# Designing a nanobody against an iron-sulfur cluster biosynthesis protein

The target is an iron-sulfur cluster biosynthesis family protein from Companilactobacillus.

Target sequence: MKLNIKPQAKEYLANKIPTKSNLLLTTTDGANNYANNSATCALVYSFQLIIINKPDSKFSIAVDNNAGYQIWMNPAEEYLFNDGLNLDFSHGSLVLSDNGGVMDSAVPVIDWRNLVK

Starting nanobody: QVQLVESGGGSVQAGGSLRLSCAASGVISGNYAMGWFRQAPGKQREFVAAIKWFLGSTYYADSVKGRFTITRDNAKNTMYLQMDSLKPEDTAVYYCNAVLVTGVDGMEDYWGQGTQVTVSS

Numbering runs sequentially along each chain. The site joins a target loop (Ala42 to Tyr45), a helical stretch around Tyr79, and a turn and strand (Asp98 to Met103). All structures and outcomes here are computed predictions, untested by experiment. Each variant mutates the binder and is compared with the parent, the best design so far.

## CDR3 and its surroundings

Problem: What does G106Y do in CDR3?

Solution: It is predicted to destabilize the complex, and no reliable pose emerges. Gly106 only grazes target Val102 to Asp104, but the loop may need its small size or flexibility.

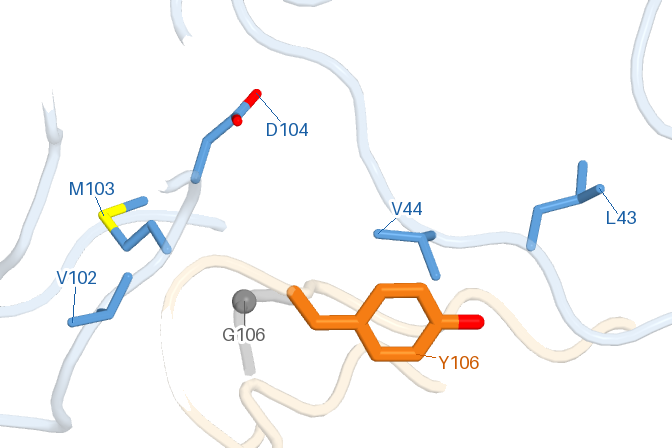
G106Y overlaid on the parent's pose near target Val102 to Asp104, with the old side chain gray, the new orange and target residues blue. Here and below, any dashes link polar atoms that lie close in one sampled model; the text counts only contacts that most of the models share.

Problem: How does N31Q+V101S+D109S, spanning CDR1 and CDR3, fare?

Solution: It is predicted to stabilize the complex and becomes the parent. Gln31 rests against target Gly100, which Asn31 only brushed, and Ser101 replaces valine's packing with a hydrogen bond to that glycine's backbone. Ser109 keeps aspartate's contacts with target Leu43 and Tyr45. No single mutation can take the credit.

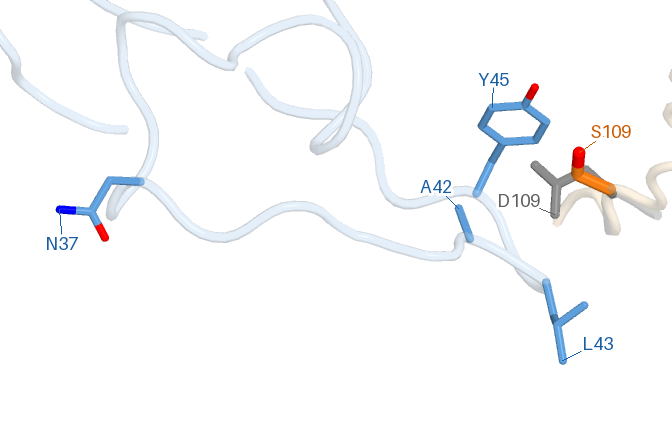
D109S beside target Ala42, Leu43 and Tyr45.

Problem: What follows from N97Y, at the base of CDR3?

Solution: The prediction is a destabilized complex. Tyr97 keeps the hydrogen bond to target Tyr79 and adds packing, but binder Phe37 and Val99 lose touch with that ring, suggesting crowding.

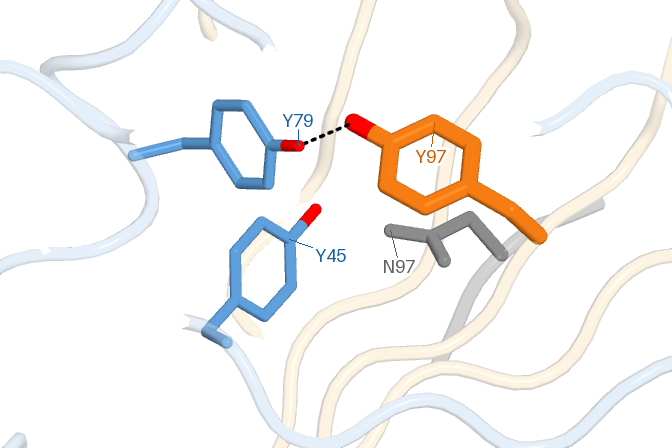
N97Y with target Tyr45 and Tyr79.

Problem: What about M107L in CDR3?

Solution: This variant is predicted to stabilize the complex and is carried forward. Leucine gives up packing on target Met103 but keeps Tyr45, Phe47 and Leu80. Binder Gln31, Gly106 and Ser109 gain hydrogen bonds to target Asn82, Val102 and Tyr45, respectively. The less flexible side chain may seat the loop better.

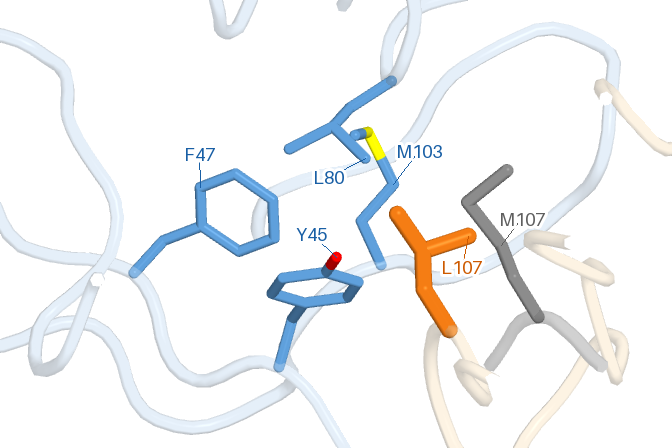
M107L among target Tyr45, Phe47, Leu80 and Met103.

Problem: How does Q31K+V99Y+Y110N, in CDR1 and CDR3, compare?

Solution: It is predicted to destabilize the complex greatly, leaving the pose uncertain. In the parent, Gln31 bonds to target Asn82, Tyr110 touches target Ala42, and Val99 nestles among target Tyr45, Tyr79 and Leu80, where tyrosine may be too large.

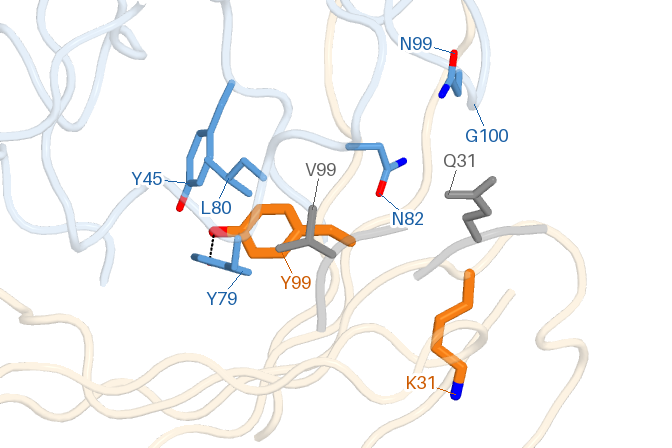
V99Y and Q31K with target Tyr45, Tyr79, Leu80 and Asn82.

Problem: What happens with L107F in CDR3?

Solution: Predicted stability falls. Phenylalanine reaches target Met103, but binder Ser101 and Gly106 lose their hydrogen bonds. Binder Asp105 bonds to target Ser105 yet approaches the like-charged Asp104. The ring seems to displace the loop.

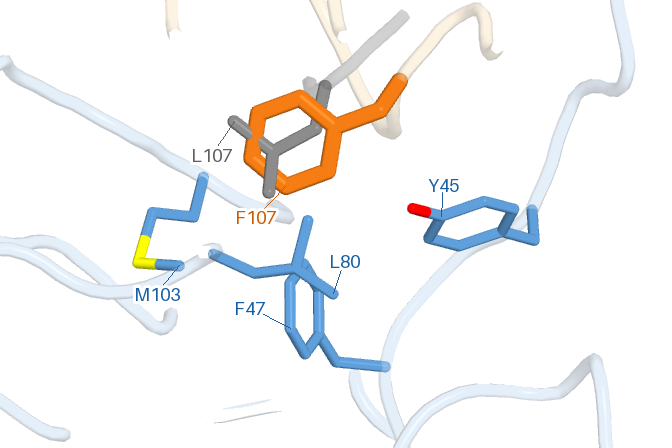
L107F among target Tyr45, Phe47, Leu80 and Met103.

## CDR2 and the neighbouring loops

Problem: What does Q31K+K52I+V99M+S101V do across the three CDRs?

Solution: Strong destabilization is predicted, without a dependable pose. Isoleucine cannot supply Lys52's hydrogen bonds to target Asn82 and the backbone of Tyr79 and Phe81, though the other mutations may also contribute.

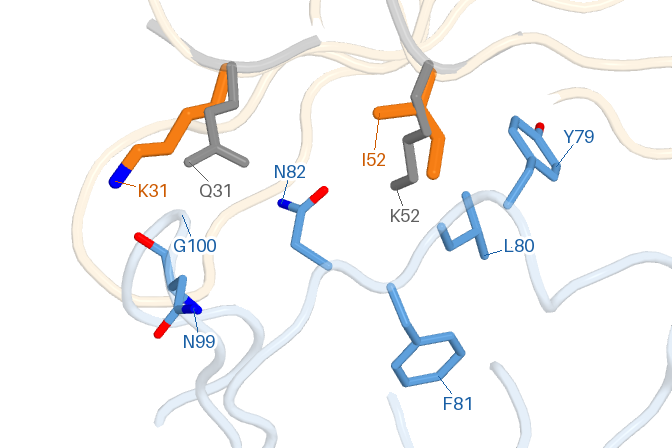
Q31K and K52I overlaid on the parent's pose near target Tyr79 to Asn82.

Problem: How does Y59D in CDR2 fare?

Solution: It is predicted to destabilize the complex markedly. Tyr59 lies against target Glu78 and Tyr79. Aspartate removes that packing and puts a negative charge beside Glu78, probably repelling it. Binder Lys52 also loses its bond to the target's Tyr79 backbone.

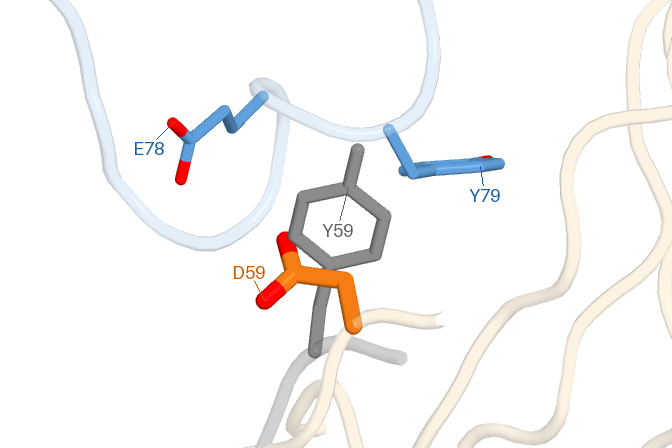
Y59D beside target Glu78 and Tyr79.

## Along CDR3

Problem: What comes of V99M+L107Q+S109F?

Solution: The complex is predicted to be far less stable, and its geometry is unresolved. Gln107 brings a polar group to a hydrophobic patch, while Phe109 lacks serine's hydroxyl for bonding to target Tyr45. Either, or the longer Met99, could be responsible.

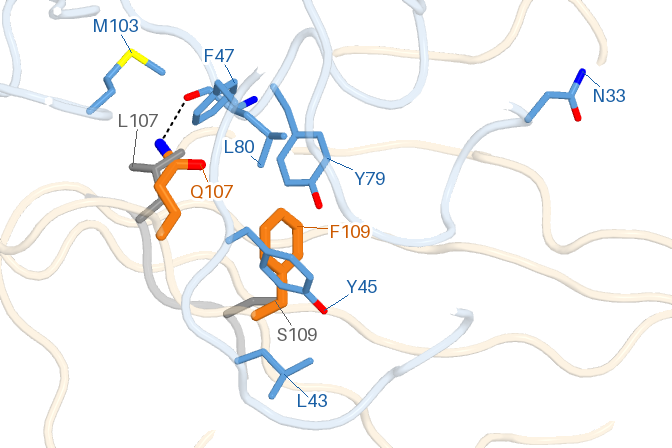
L107Q and S109F near target Leu43, Tyr45, Phe47 and Leu80.

Problem: What comes of S101H+G103S+E108F+Y110F?

Solution: It is predicted to stabilize the complex greatly and becomes the parent. His101 trades serine's bond to target Gly100 for one to Asp98, and lies against Gly100, Gly101 and Met103. Phe108 covers target Val44, which glutamate only skimmed. Binder Leu107 gains a backbone bond to target Met103, while Ser103 and Phe110 give up their predecessors' contacts. Better burial at 101 and 108 is a plausible cause, though neither is tested alone.

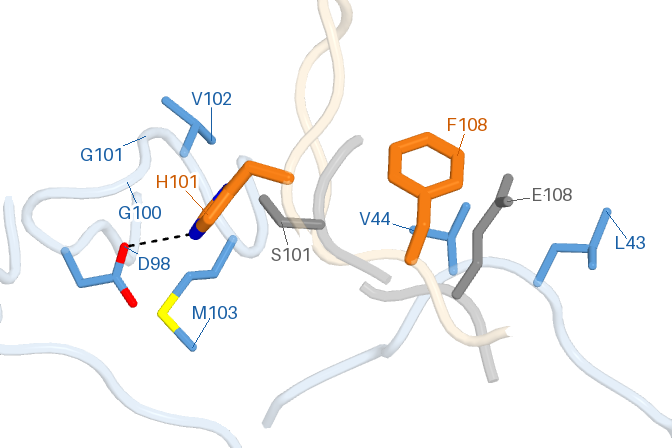
S101H and E108F with target Val44, Asp98, Gly100, Gly101 and Met103.

Problem: How does G106L+L107S+F108M compare?

Solution: A large loss of stability is predicted, with no trustworthy pose. Gly106 and Leu107 normally pair with the backbone of target Val102 and Met103, and Phe108 covers target Val44. Enlarging the glycine while shrinking the leucine may upset that fit.

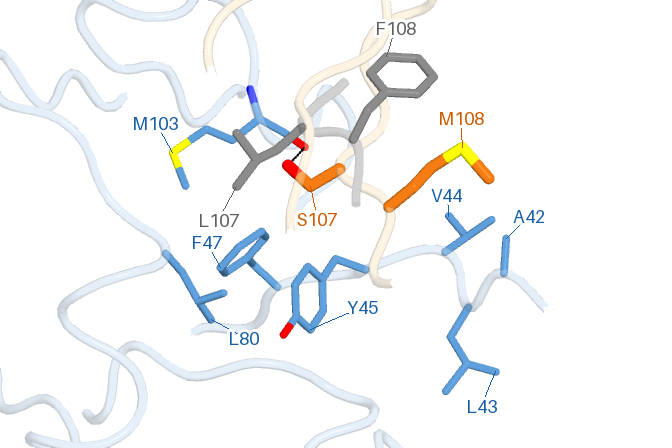
L107S and F108M near target Val44, Tyr45, Phe47 and Leu80.

Problem: What does V99L do?

Solution: It is predicted to destabilize the complex sharply. Leucine touches the same target Tyr45, Tyr79 and Leu80, although binder Ser109 loses its hydrogen bond to Tyr45 and Gln31 leaves target Asn82. A tight space is plausible, but the contacts hardly explain so large an effect.

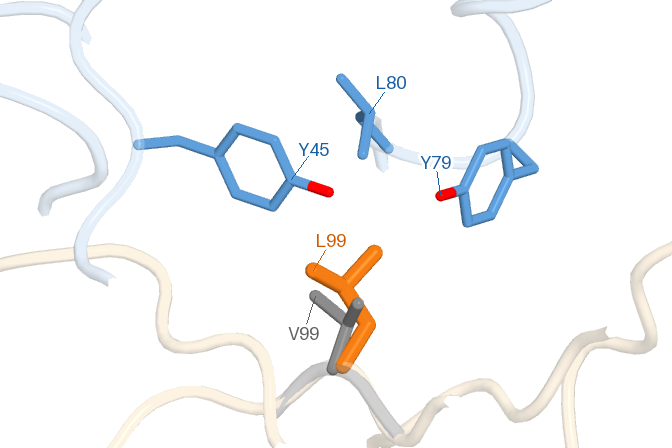
V99L among target Tyr45, Tyr79 and Leu80, with the parent overlaid on the new pose.

## CDR2 and CDR3 across the site

Problem: What is the effect of Y59R+D105L+F108L?

Solution: Predicted stability drops steeply. Arg59 forms a salt bridge with target Glu78, but both it and binder Phe47 lose contact with target Tyr79. Leu105 abandons aspartate's packing on target Val102, while Leu108 still meets target Val44. Charge pairing apparently cannot offset the losses.

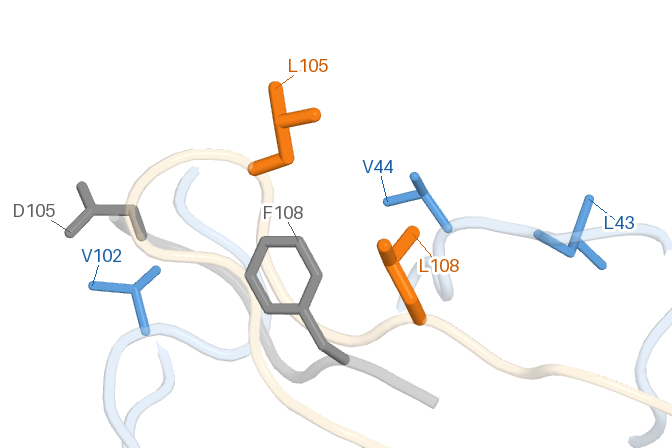
F108L and D105L with target Leu43, Val44 and Val102.

Problem: How does K52L+V99M+F108E+S109D fare?

Solution: It is predicted to destabilize the complex severely, with no convincing pose. Leu52 lacks lysine's hydrogen-bonding amine, and Glu108 returns a charge to the position facing target Val44. The individual effects cannot be separated.

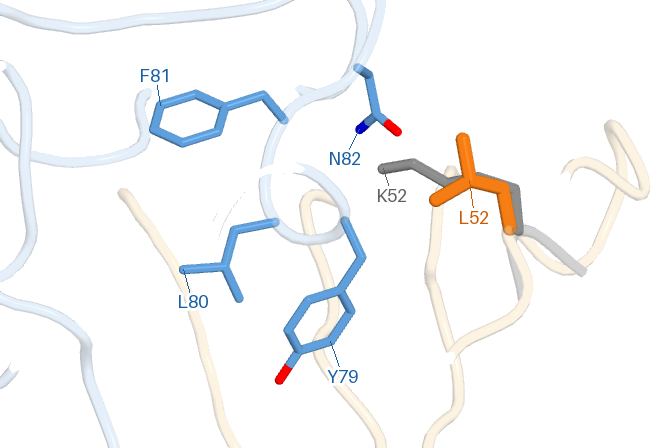
K52L overlaid on the parent's pose near target Tyr79 to Asn82.

Problem: What about Y59T+N97Y+V99P+F108S?

Solution: The prediction is a much less stable complex of uncertain structure. Binder positions 59, 97 and 99 all border target Tyr79, so its enclosure is probably disrupted, and Ser108 offers little to cover target Val44.

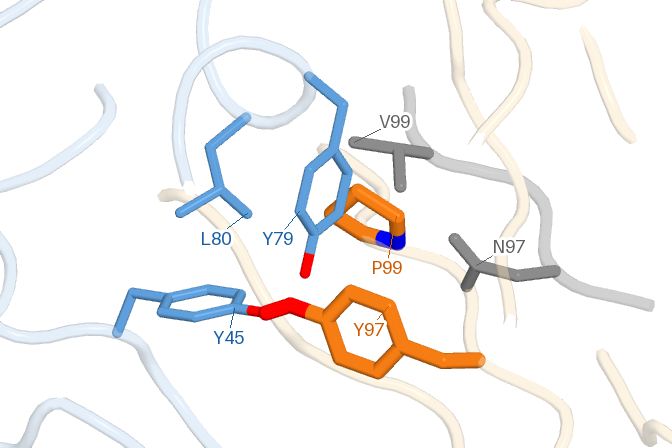
V99P and N97Y near target Tyr45, Tyr79 and Leu80.

Problem: What follows from K52I+H101V+G106D+L107G?

Solution: This variant is predicted to destabilize the complex heavily, and it cannot be placed reliably. It removes the binder groups that bond to target Asn82 and Asp98, along with the leucine filling the hydrophobic patch.

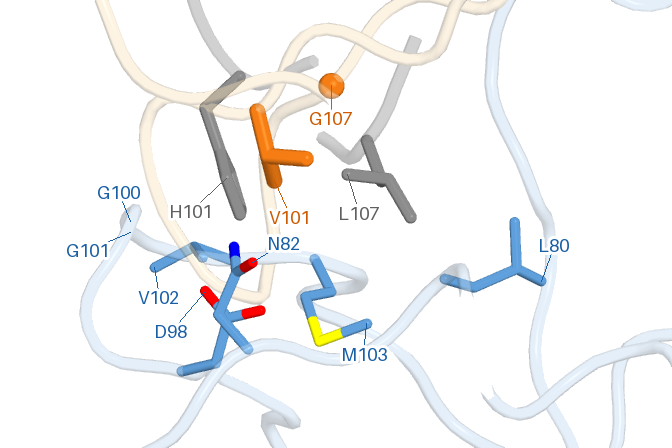
L107G and H101V overlaid on the parent's pose near target Leu80, Asp98 and Met103.

Problem: What happens with Y59R+V99I+L107W?

Solution: Major destabilization is predicted, and the pose is doubtful. Ile99 and Trp107 both add bulk against target Tyr45 and Leu80, which may overfill that surface, while Arg59 removes a ring beside target Tyr79.

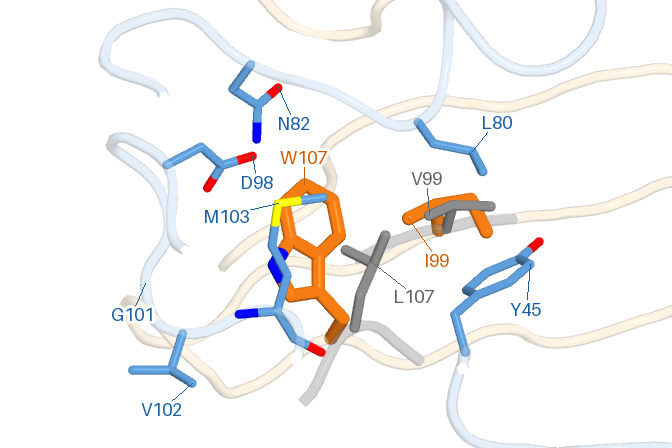
L107W and V99I near target Tyr45, Leu80 and Met103.

Problem: How does V99N+D105G+L107V compare?

Solution: It is predicted to destabilize the complex substantially. Asn99 gains a hydrogen bond to target Tyr45 but leaves Tyr79. Val107 no longer reaches target Phe47 or Leu80, and Gly105 scarcely meets target Val102. The lost packing likely outweighs the polar gain.

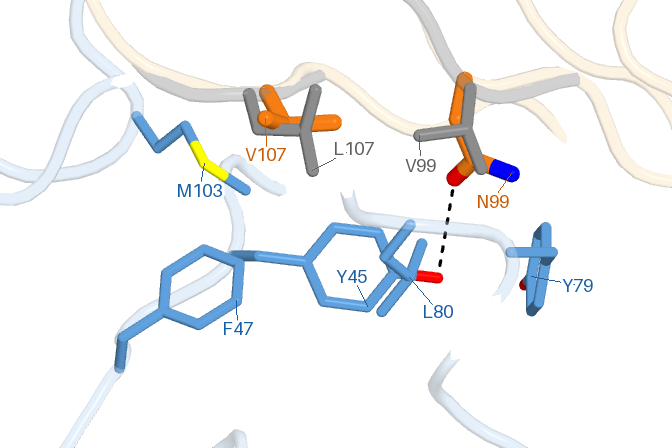
L107V and V99N among target Tyr45, Phe47, Tyr79 and Leu80.

## What this target wants

The best design is the S101H+G103S+E108F+Y110F variant, which also carries N31Q, M107L and D109S. It has a confidently modelled interface and is predicted to form a far more stable complex than the starting nanobody.

Final sequence: QVQLVESGGGSVQAGGSLRLSCAASGVISGQYAMGWFRQAPGKQREFVAAIKWFLGSTYYADSVKGRFTITRDNAKNTMYLQMDSLKPEDTAVYYCNAVLHTSVDGLFSFWGQGTQVTVSS

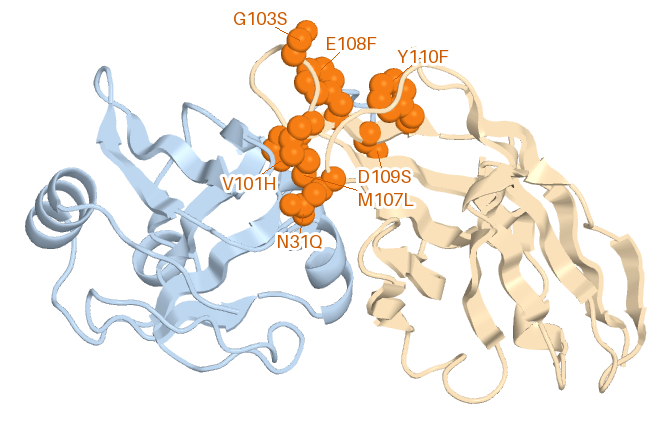
The final complex, with the target pale blue, the binder pale orange and side chains that differ from the start as orange spheres.

The predictions favor enclosing target Tyr79 with binder Phe37, Phe47, Ala50 and Tyr59, supported by a small hydrogen-bonding Asn97 and by Lys52 bonding to the nearby target backbone. The hydrophobic surface around target Tyr45 and Leu80 prefers a compact valine at binder position 99 and leucine at 107.

They also favor a CDR3 whose backbone pairs with target Leu43, Tyr45, Val102 and Met103, with glycine at binder position 106. Histidine at 101, phenylalanine at 108 and serine at 109 suit the flanks, though each is introduced only alongside other mutations.

In these models, the things to avoid are extra bulk at binder positions 97, 99 and 106, a ring at 107, a negative charge beside target Glu78, and trading packing on target Tyr79 for a new polar contact.